Designing a minibinder against a Saccharibacillus monooxygenase

The surface this binder covers on its target, an antibiotic biosynthesis monooxygenase from Saccharibacillus, combines a helical face, an exposed beta strand and the loop between them. Aromatic and aliphatic side chains lie across it, mixed with lysines and acidic residues.

Target sequence: MIIIHADMQIKPEKREAFLQTVQALVAGSQAEDGCLRYTLTQDVSNLDRFTMVEVWADEEAVQLHNASSHFTGFFKVSTDFFALPLKVEKFVAADQ

Starting binder, 64 residues: QKELTDAQKDKATRIFIAALNAMPVPGDGKHGSVEMYFFVEPDDDDDDDDNLYIRVIIKPYENQ

Predicted starting complex, target first:
């Protein structure tokens, strides 16, 4: 089981565009067979900071997601939305 | 800061996906994690579409 946290600091003037654009990413990702969780969270103390909380069945599922049109299309549209470096954390978890 | 061109966005996307795919599967027999930082801006020193400032840092779990 692969856990991914994508930590995103969004430019304040881009927050609405980010939230509008990300909905297709979330919907497309949740429809993938290997997707166990795909949830956008927002920091209550920093409304421009978001974390995508992702759980994938295995590495193959992750690689299929990385190549998907909903993911690649989202990233292309959002490249100028980030105020800080995009941070991606990847964890391997036993099923328990 | 300047907006990226469409060609620059395509290049940044390809580099980001390659970086994601290069992230090792962490901790086979170890219970660690892997971090990646990805940052991209247009390079302002000329008008070449291939001039992007891209920083990718991958920090795999290390034995201690």
């Amino acid at each position: 089981m692969i856990i991914i946290h994508a930590d995103m600091q969004i430019k304040p003037e881009k927050r609405e565009a980010f939230l509008q654009t990300v909905q297709a990413l979330v919907a497309g990702s949740q429809a993938e067979d290997g997707c166990l969780r795909y949830t956008l969270t927002q920091d209550v103390s920093n409304l421009d900071r978001f974390t995508m909380v992702e759980v994938w069945a295995d590495e193959e599922a992750v690689q299929l997601h990385n190549a998907s049109s909903h993911f690649t299309g989202f990233f292309k549209v959002s490249t100028d939305f980030f105020a800080l470096p995009l941070k991606v954390e990847k964890f391997v978890a036993a099923d328990q | 800061q300047k907006e990226l061109t469409d060609a620059q966005k395509d290049k940044a996307t390809r580099i980001f996906i390659a970086a994601l795919n290069a992230m090792p599967v962490p901790g086979d027999g170890k219970h660690g994690s892997v971090e990646m930082y990805f940052f991209v801006e247009p390079d302002d020193d000329d008008d070449d579409d291939d001039n992007l400032y891209i920083r990718v840092i991958i920090k795999p779990y290390e034995n201690q």

Every effect on binding described here, like every structure, is computed rather than measured.

In the starting model, the binder's first helix lays T13, F16, I17 and L20 against a patch that includes target F71, T72, F75 and V88. Its first strand pairs with the target's strand, with backbone hydrogen bonds from binder V34, M36 and F38 to target K90, V88 and L86, respectively. All mutations are in the binder. Each mutant is built on and compared with the reference, the best design so far, which is initially the starting binder.

1. Q: What do G32L and F38Y do to the binder's affinity for the target? A: They are predicted to lower it. In the reference, binder loop residue G32 only grazes target F91 and V92, while strand residue F38 rests on target F75 and hydrogen-bonds to the backbone of target L86. The mutant cannot be placed reliably, so contacts do not reveal whether the bulkier loop or the added hydroxyl is responsible. Neither mutation is kept.

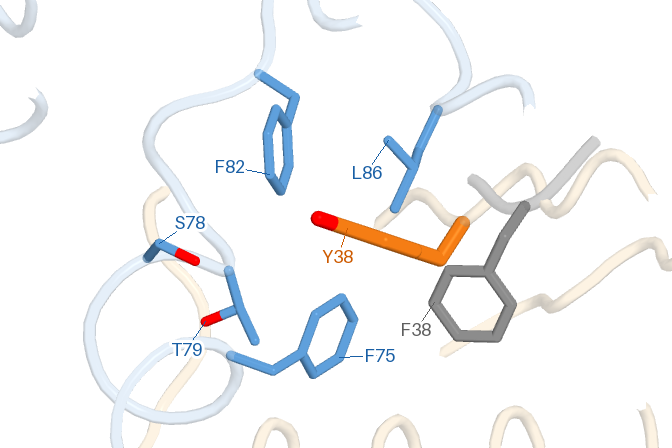
F38Y near target F75, T79, F82 and L86, with the mutant laid onto the reference pose, the old side chain in gray, the new one in orange and target residues in blue. The close-ups each come from a single predicted structure, whose polar contacts are dashed; a bond that most other predictions lack is treated as absent in the text.

2. Q: Do E3L and L4K weaken binding? A: Yes, in the prediction they do. Both sit in the binder's opening loop, where E3 forms a salt bridge with target K14 but lies near the like charge of target D80, and L4 brushes target T79. Leucine cannot form that bridge, which may matter, but there is no dependable model of the mutant complex to check against. The reference stands.

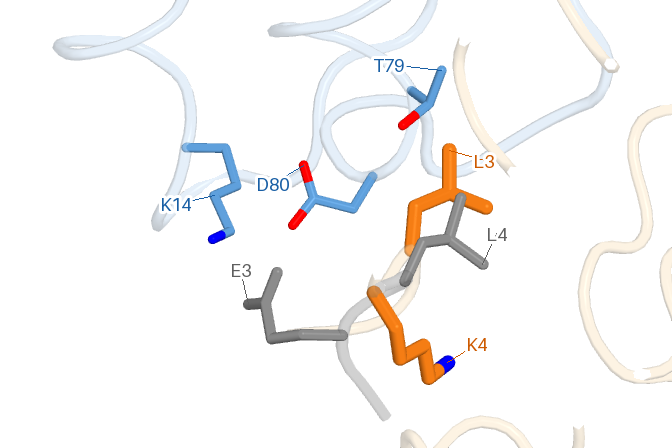
E3L and L4K near target K14, T79 and D80, with the mutant laid onto the reference pose.

3. Q: Do I17L and L20Q strengthen or weaken the complex? A: They are computed to weaken it. On the binder's helix, I17 touches target T72, and L20 nestles against target N66, F71 and V88. The mutant's placement is uncertain. A polar glutamine plausibly suits this largely hydrophobic spot poorly, though its effect cannot be separated from that of I17L. Both are dropped.

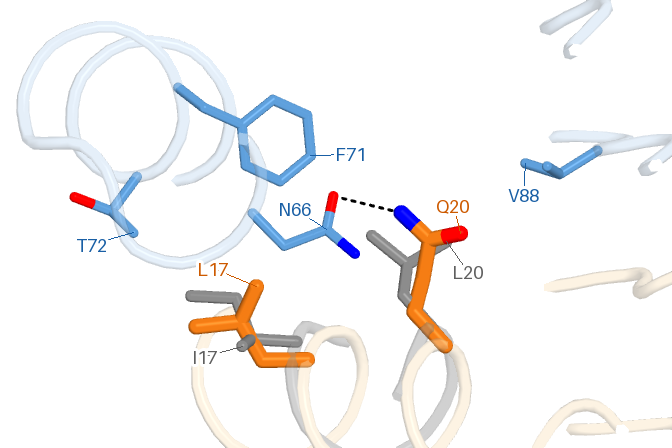
L20Q and I17L with target N66, F71, T72 and V88.

4. Q: Is the mutant carrying T13S and P26L a gain or a loss for binding? A: Seemingly a loss, by the prediction. Binder helix residue T13 contacts target T72 and F75, whereas serine, a methyl group smaller, contacts target F75 and K76. Binder loop residue P26 leans on target V92, but leucine finds no lasting partner. Elsewhere, binder K9 gains a salt bridge to target D80, while binder D6 loses its bridge to target K76 and binder F16 leaves target F71. Either mutation could be responsible, and neither is kept.

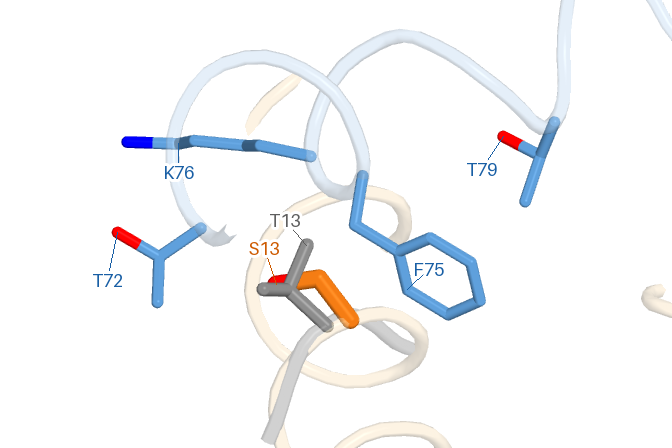
T13S with target T72, F75, K76 and T79.

5. Q: How would M36R change the interaction with the target? A: It is expected to weaken it greatly. Binder M36 lies midway along the paired strand, meeting target V88 through both backbone hydrogen bonding and side-chain packing. With arginine, no convincing bound arrangement emerges. A likely reason is the cost of burying a charge against a hydrophobic valine. Methionine stays.

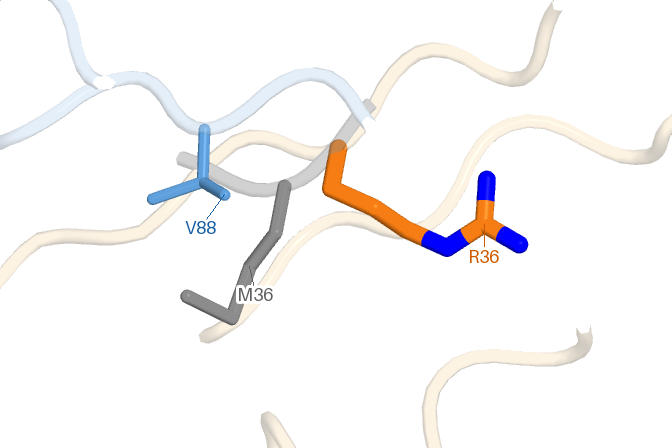
M36R beside target V88.

6. Q: Is the effect of L4F and F39W on affinity positive, negative or null? A: Strongly positive, as modelled. Binder L4 only skims target T79, but F4 lies against target T79 and D80. On the binder's strand, F39 touches target P85, while W39 spreads over target F82, A83, L84 and P85. The larger aromatic surfaces appear to cover the target's loop more fully, although their separate shares are unknown. This mutant becomes the reference.

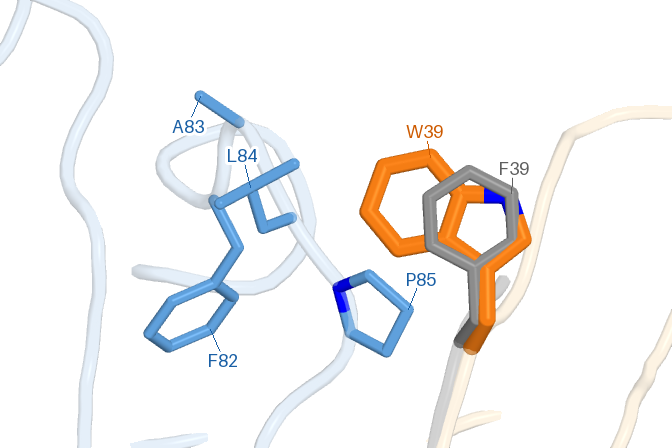
F39W with target F82, A83, L84 and P85.

7. Q: What do D10E and F38Y do to affinity? A: They lower the predicted affinity sharply. On the binder's helix, E10 retains the packing and salt bridge that D10 makes with target K76. Binder Y38 still meets target F75 and reaches target T79, but loses the backbone hydrogen bond to target L86. The salt bridge from binder D6 to target K76 also goes, as does a backbone bond the reference makes from binder G32 to target V92. Tyrosine may disturb the strand's fit, but D10E cannot be excluded. Both are discarded.

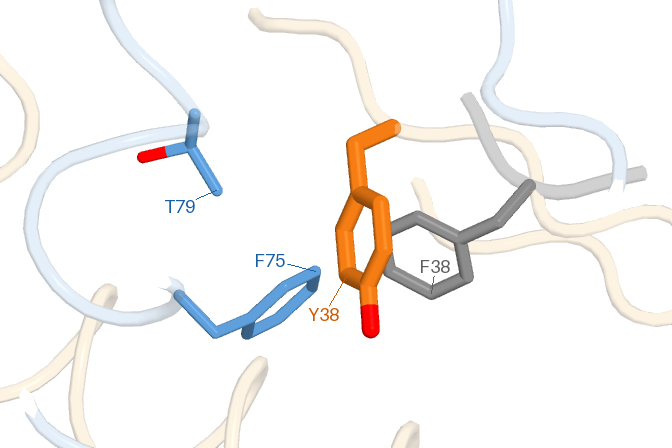
F38Y near target F75 and T79, with the reference binder laid onto the mutant's pose.

8. Q: Does M36L weaken binding? A: No, computed binding looks essentially unaffected. Leucine preserves both the backbone hydrogen bond and the packing between the binder's strand and target V88. A salt bridge from binder E35 to target K87 disappears without evident cost. Set beside M36R, this suggests that hydrophobic character matters more here than methionine's exact shape. The reference keeps M36.

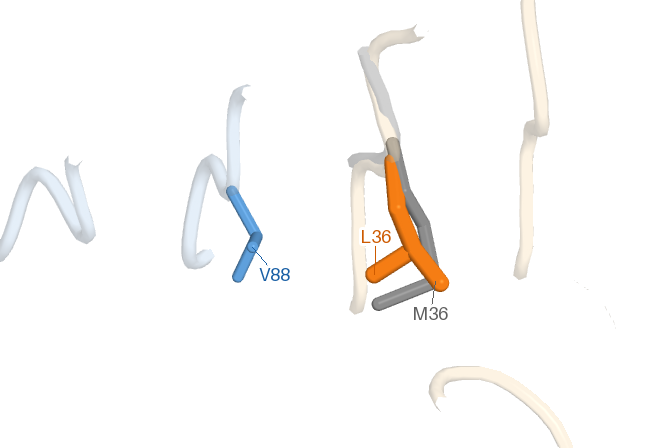
M36L beside target V88.

9. Q: Does E35M strengthen or weaken the complex? A: It is predicted to do neither. Binder strand residue E35 forms a salt bridge with target K87 but also sits near the negative charge of target E89. Methionine simply rests against target K87, so losing an attraction and a repulsion together may roughly balance out. The backbone bond from binder G32 to target V92 is also lost. The mutation is not adopted.

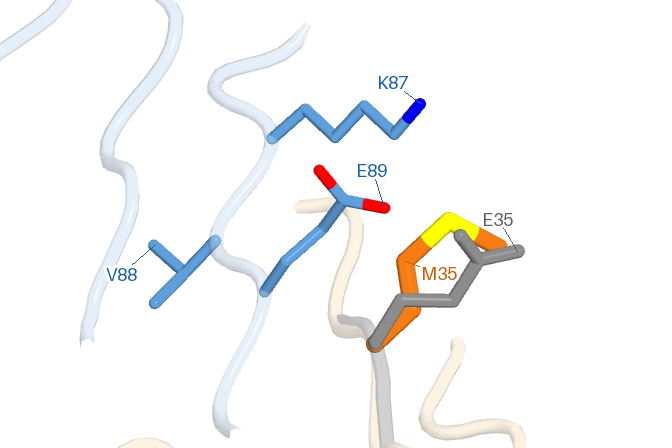
E35M with target K87, V88 and E89.

10. Q: Would you call P26I with Y37V a gain or a loss for binding? A: A large loss, going by the computation. Binder P26 lies against target K90, F91 and V92 in this reference, whereas isoleucine makes no consistent contact. On the binder's strand, Y37 rests on target K87, but the smaller valine touches target P85 instead. Binder V25 also shifts from target E59 to target V92. Proline's rigid ring may hold the loop in shape, though losing the tyrosine could matter as much. Neither mutation goes forward.

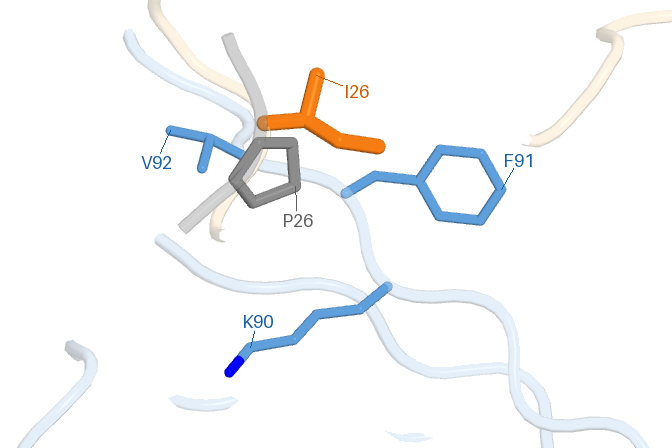
P26I with target K90, F91 and V92.

11. Q: How would F38L change the interaction? A: It would weaken it, according to the model. Leucine keeps the binder strand's backbone bond to target L86 and leans on that residue, but gives up target F75. The binder's helix adjusts too: F16 loses target F71 and L86, and L20 trades target N66 for target F75. Since this mutation comes alone, it suggests that the phenyl ring fills the space beside target F75 better than a smaller aliphatic group does. F38 stays.

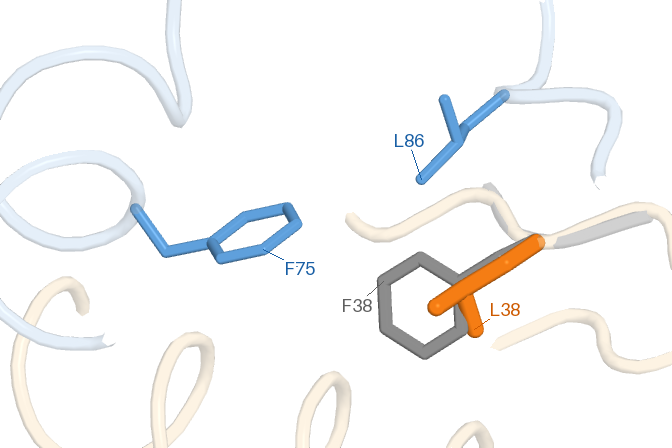
F38L with target F75 and L86.

12. Q: Is the effect of R14E and P26L on affinity positive, negative or null? A: The predicted effect is strongly negative. Binder helix residue R14 has no persistent contact with the target, while P26 sits on target K90, F91 and V92. The mutant yields no trustworthy pose. Replacing the proline again accompanies a loss, but the charge reversal could also act indirectly, perhaps on the binder's own fold. The reference is unchanged.

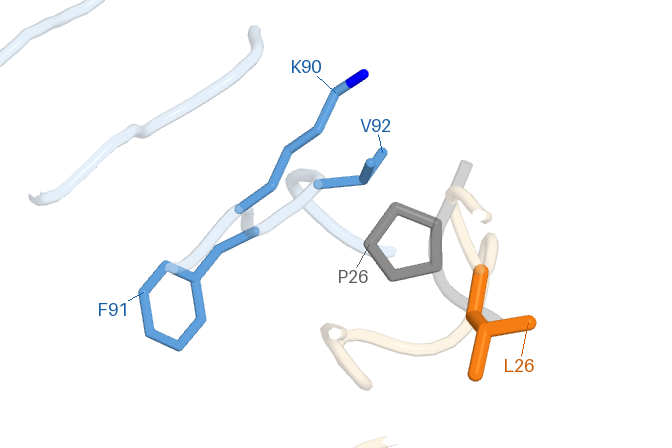
P26L with target K90, F91 and V92.

13. Q: Do D6E and M36L weaken binding? A: No, modelled binding stays about the same. On the binder's helix, E6 forms the same salt bridge to target K76 as D6, and on its strand, L36 again preserves methionine's contacts with target V88. Nearby, binder V34 loses its packing against target K90, and binder E35 swaps its salt bridge with target K87 for simple packing. Both substitutions conserve their chemistry, which probably explains the tolerance. Neither is carried forward.

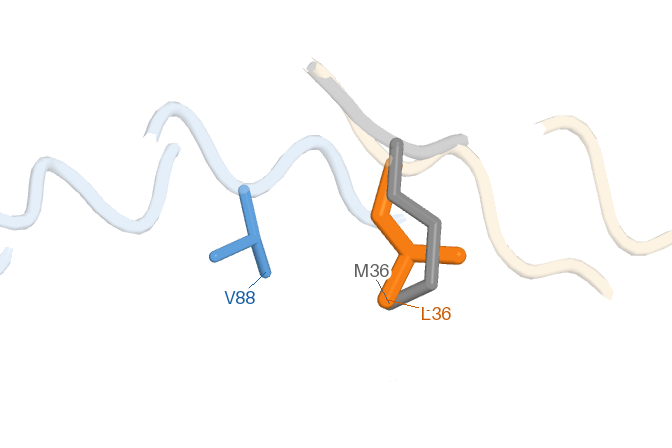
M36L next to target V88.

14. Q: Do K9R and V34S strengthen or weaken the complex? A: Neither, by the prediction. Binder helix residue K9 rests against target K76. Arginine keeps that contact and adds hydrogen bonds to target T79 and the backbone of target K76 and V77, plus a salt bridge to target D80. On the binder's strand, S34 keeps valine's backbone bond to target K90 but not its packing. Binder P26 also slips off target K90 and F91, and binder M36 stops packing against target V88. Gains may offset losses, or the new polar bonds may be worth little in competition with water. The reference stands.

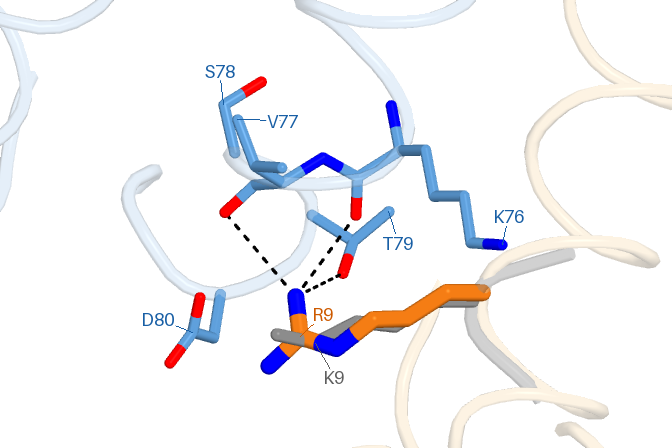
K9R with target K76, V77, S78, T79 and D80.

15. Q: What does Y61I do to the binder's affinity? A: It raises the computed affinity. Binder Y61, in a loop near the C terminus, has no stable hold on the target, whereas isoleucine settles against target E89 and F91. The branched hydrophobic side chain appears to extend coverage of the target's strand, outweighing the lost contacts of binder P26 and G32 with target V92. Y61I joins L4F and F39W in the new reference.

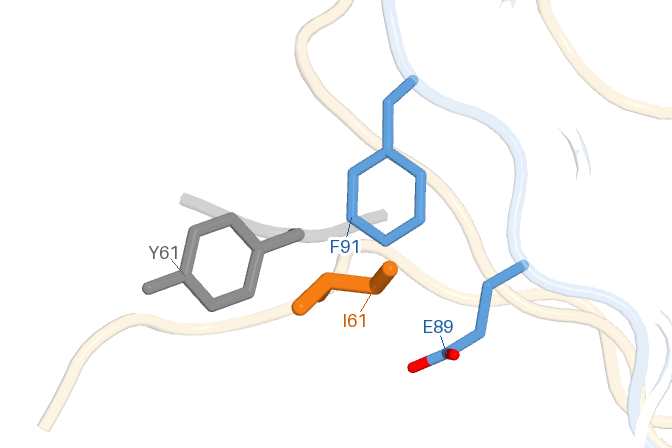
Y61I with target E89 and F91.

16. Q: Is the mutant carrying F16G and F38Y a gain or a loss for binding? A: A heavy loss, as predicted. Binder helix residue F16 presses against target F71, F75 and L86, while glycine scarcely reaches target F75. Binder Y38 here keeps both the contact with target F75 and the backbone bond to target L86, which it also packs against. Removing a central ring probably leaves a cavity, and glycine may loosen the helix. Still, every mutant containing F38Y fares worse, so F16G cannot be given all the blame. Both are dropped.

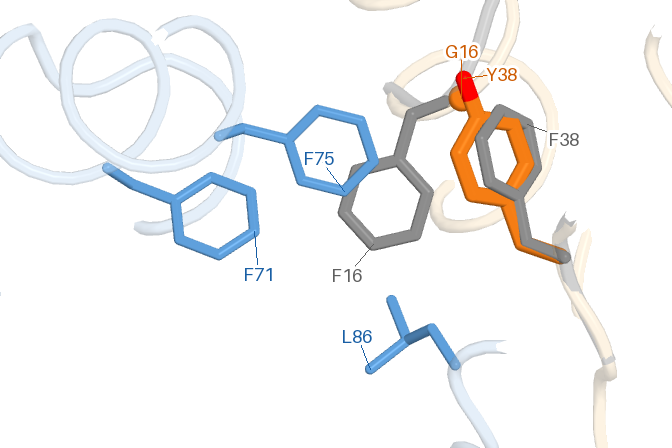
F38Y and F16G with target F71, F75 and L86.

17. Q: How would L20V change the interaction with the target? A: It likely would not change its predicted strength. Binder helix residue L20 touches target N66, F71 and V88, and the shorter valine keeps all but V88. Elsewhere, binder I17 loses target N66 and binder K9 gains target T79. A smaller hydrophobic side chain seems sufficient here, but with no clear advantage it is not adopted.

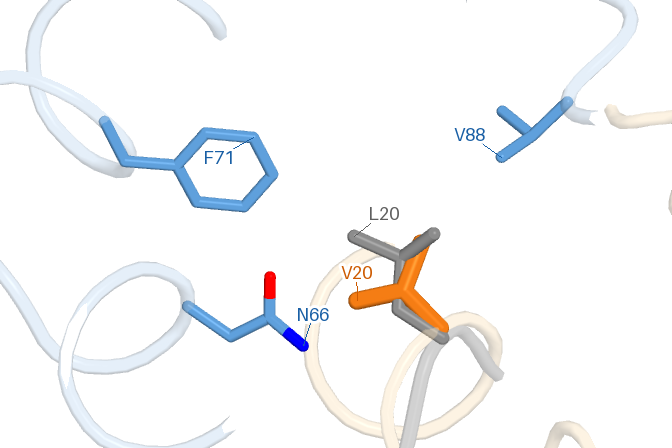
L20V with target N66, F71 and V88.

The best design overall carries L4F, F39W and Y61I. It is predicted to bind far better than the starting binder, and its interface is modelled with confidence.

Final sequence: QKEFTDAQKDKATRIFIAALNAMPVPGDGKHGSVEMYFWVEPDDDDDDDDNLYIRVIIKPIENQ

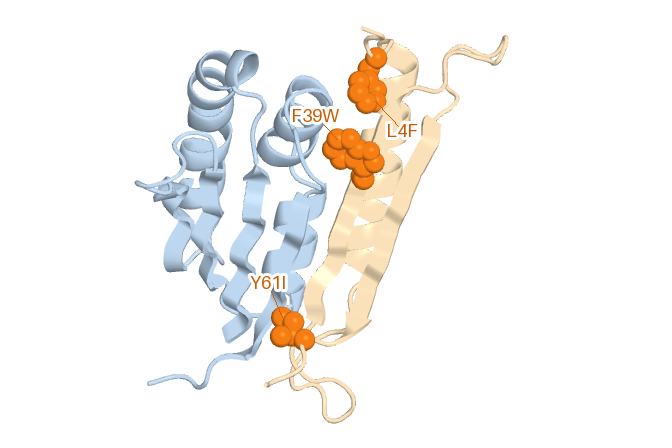
The whole final complex, with the target in pale blue, the binder in pale orange and the side chains changed by L4F, F39W and Y61I as orange spheres.

Against this target, the predictions favor a hydrophobic helix face beside a paired strand. Binder T13, F16, I17 and L20 cover the patch around target F71 and F75, while the backbones of binder residues 34, 36 and 38 bond to the target's strand. Position 38 does best with phenylalanine, position 36 accepts methionine or leucine, and position 20 accepts leucine or valine. Acidic residues at binder positions 6 and 10 pair with target K76, though none of the changes to charged contacts brings a predicted gain.

The predicted gains come from added packing at the edges: the aromatic pair of binder F4 and W39 on the target loop from T79 to P85, and binder I61 against target E89 and F91. The predictions argue against arginine at binder position 36 and leucine at 38. They also discourage replacing binder P26 or introducing F38Y, F16G or L20Q, with less certainty because each of these appears only alongside another mutation.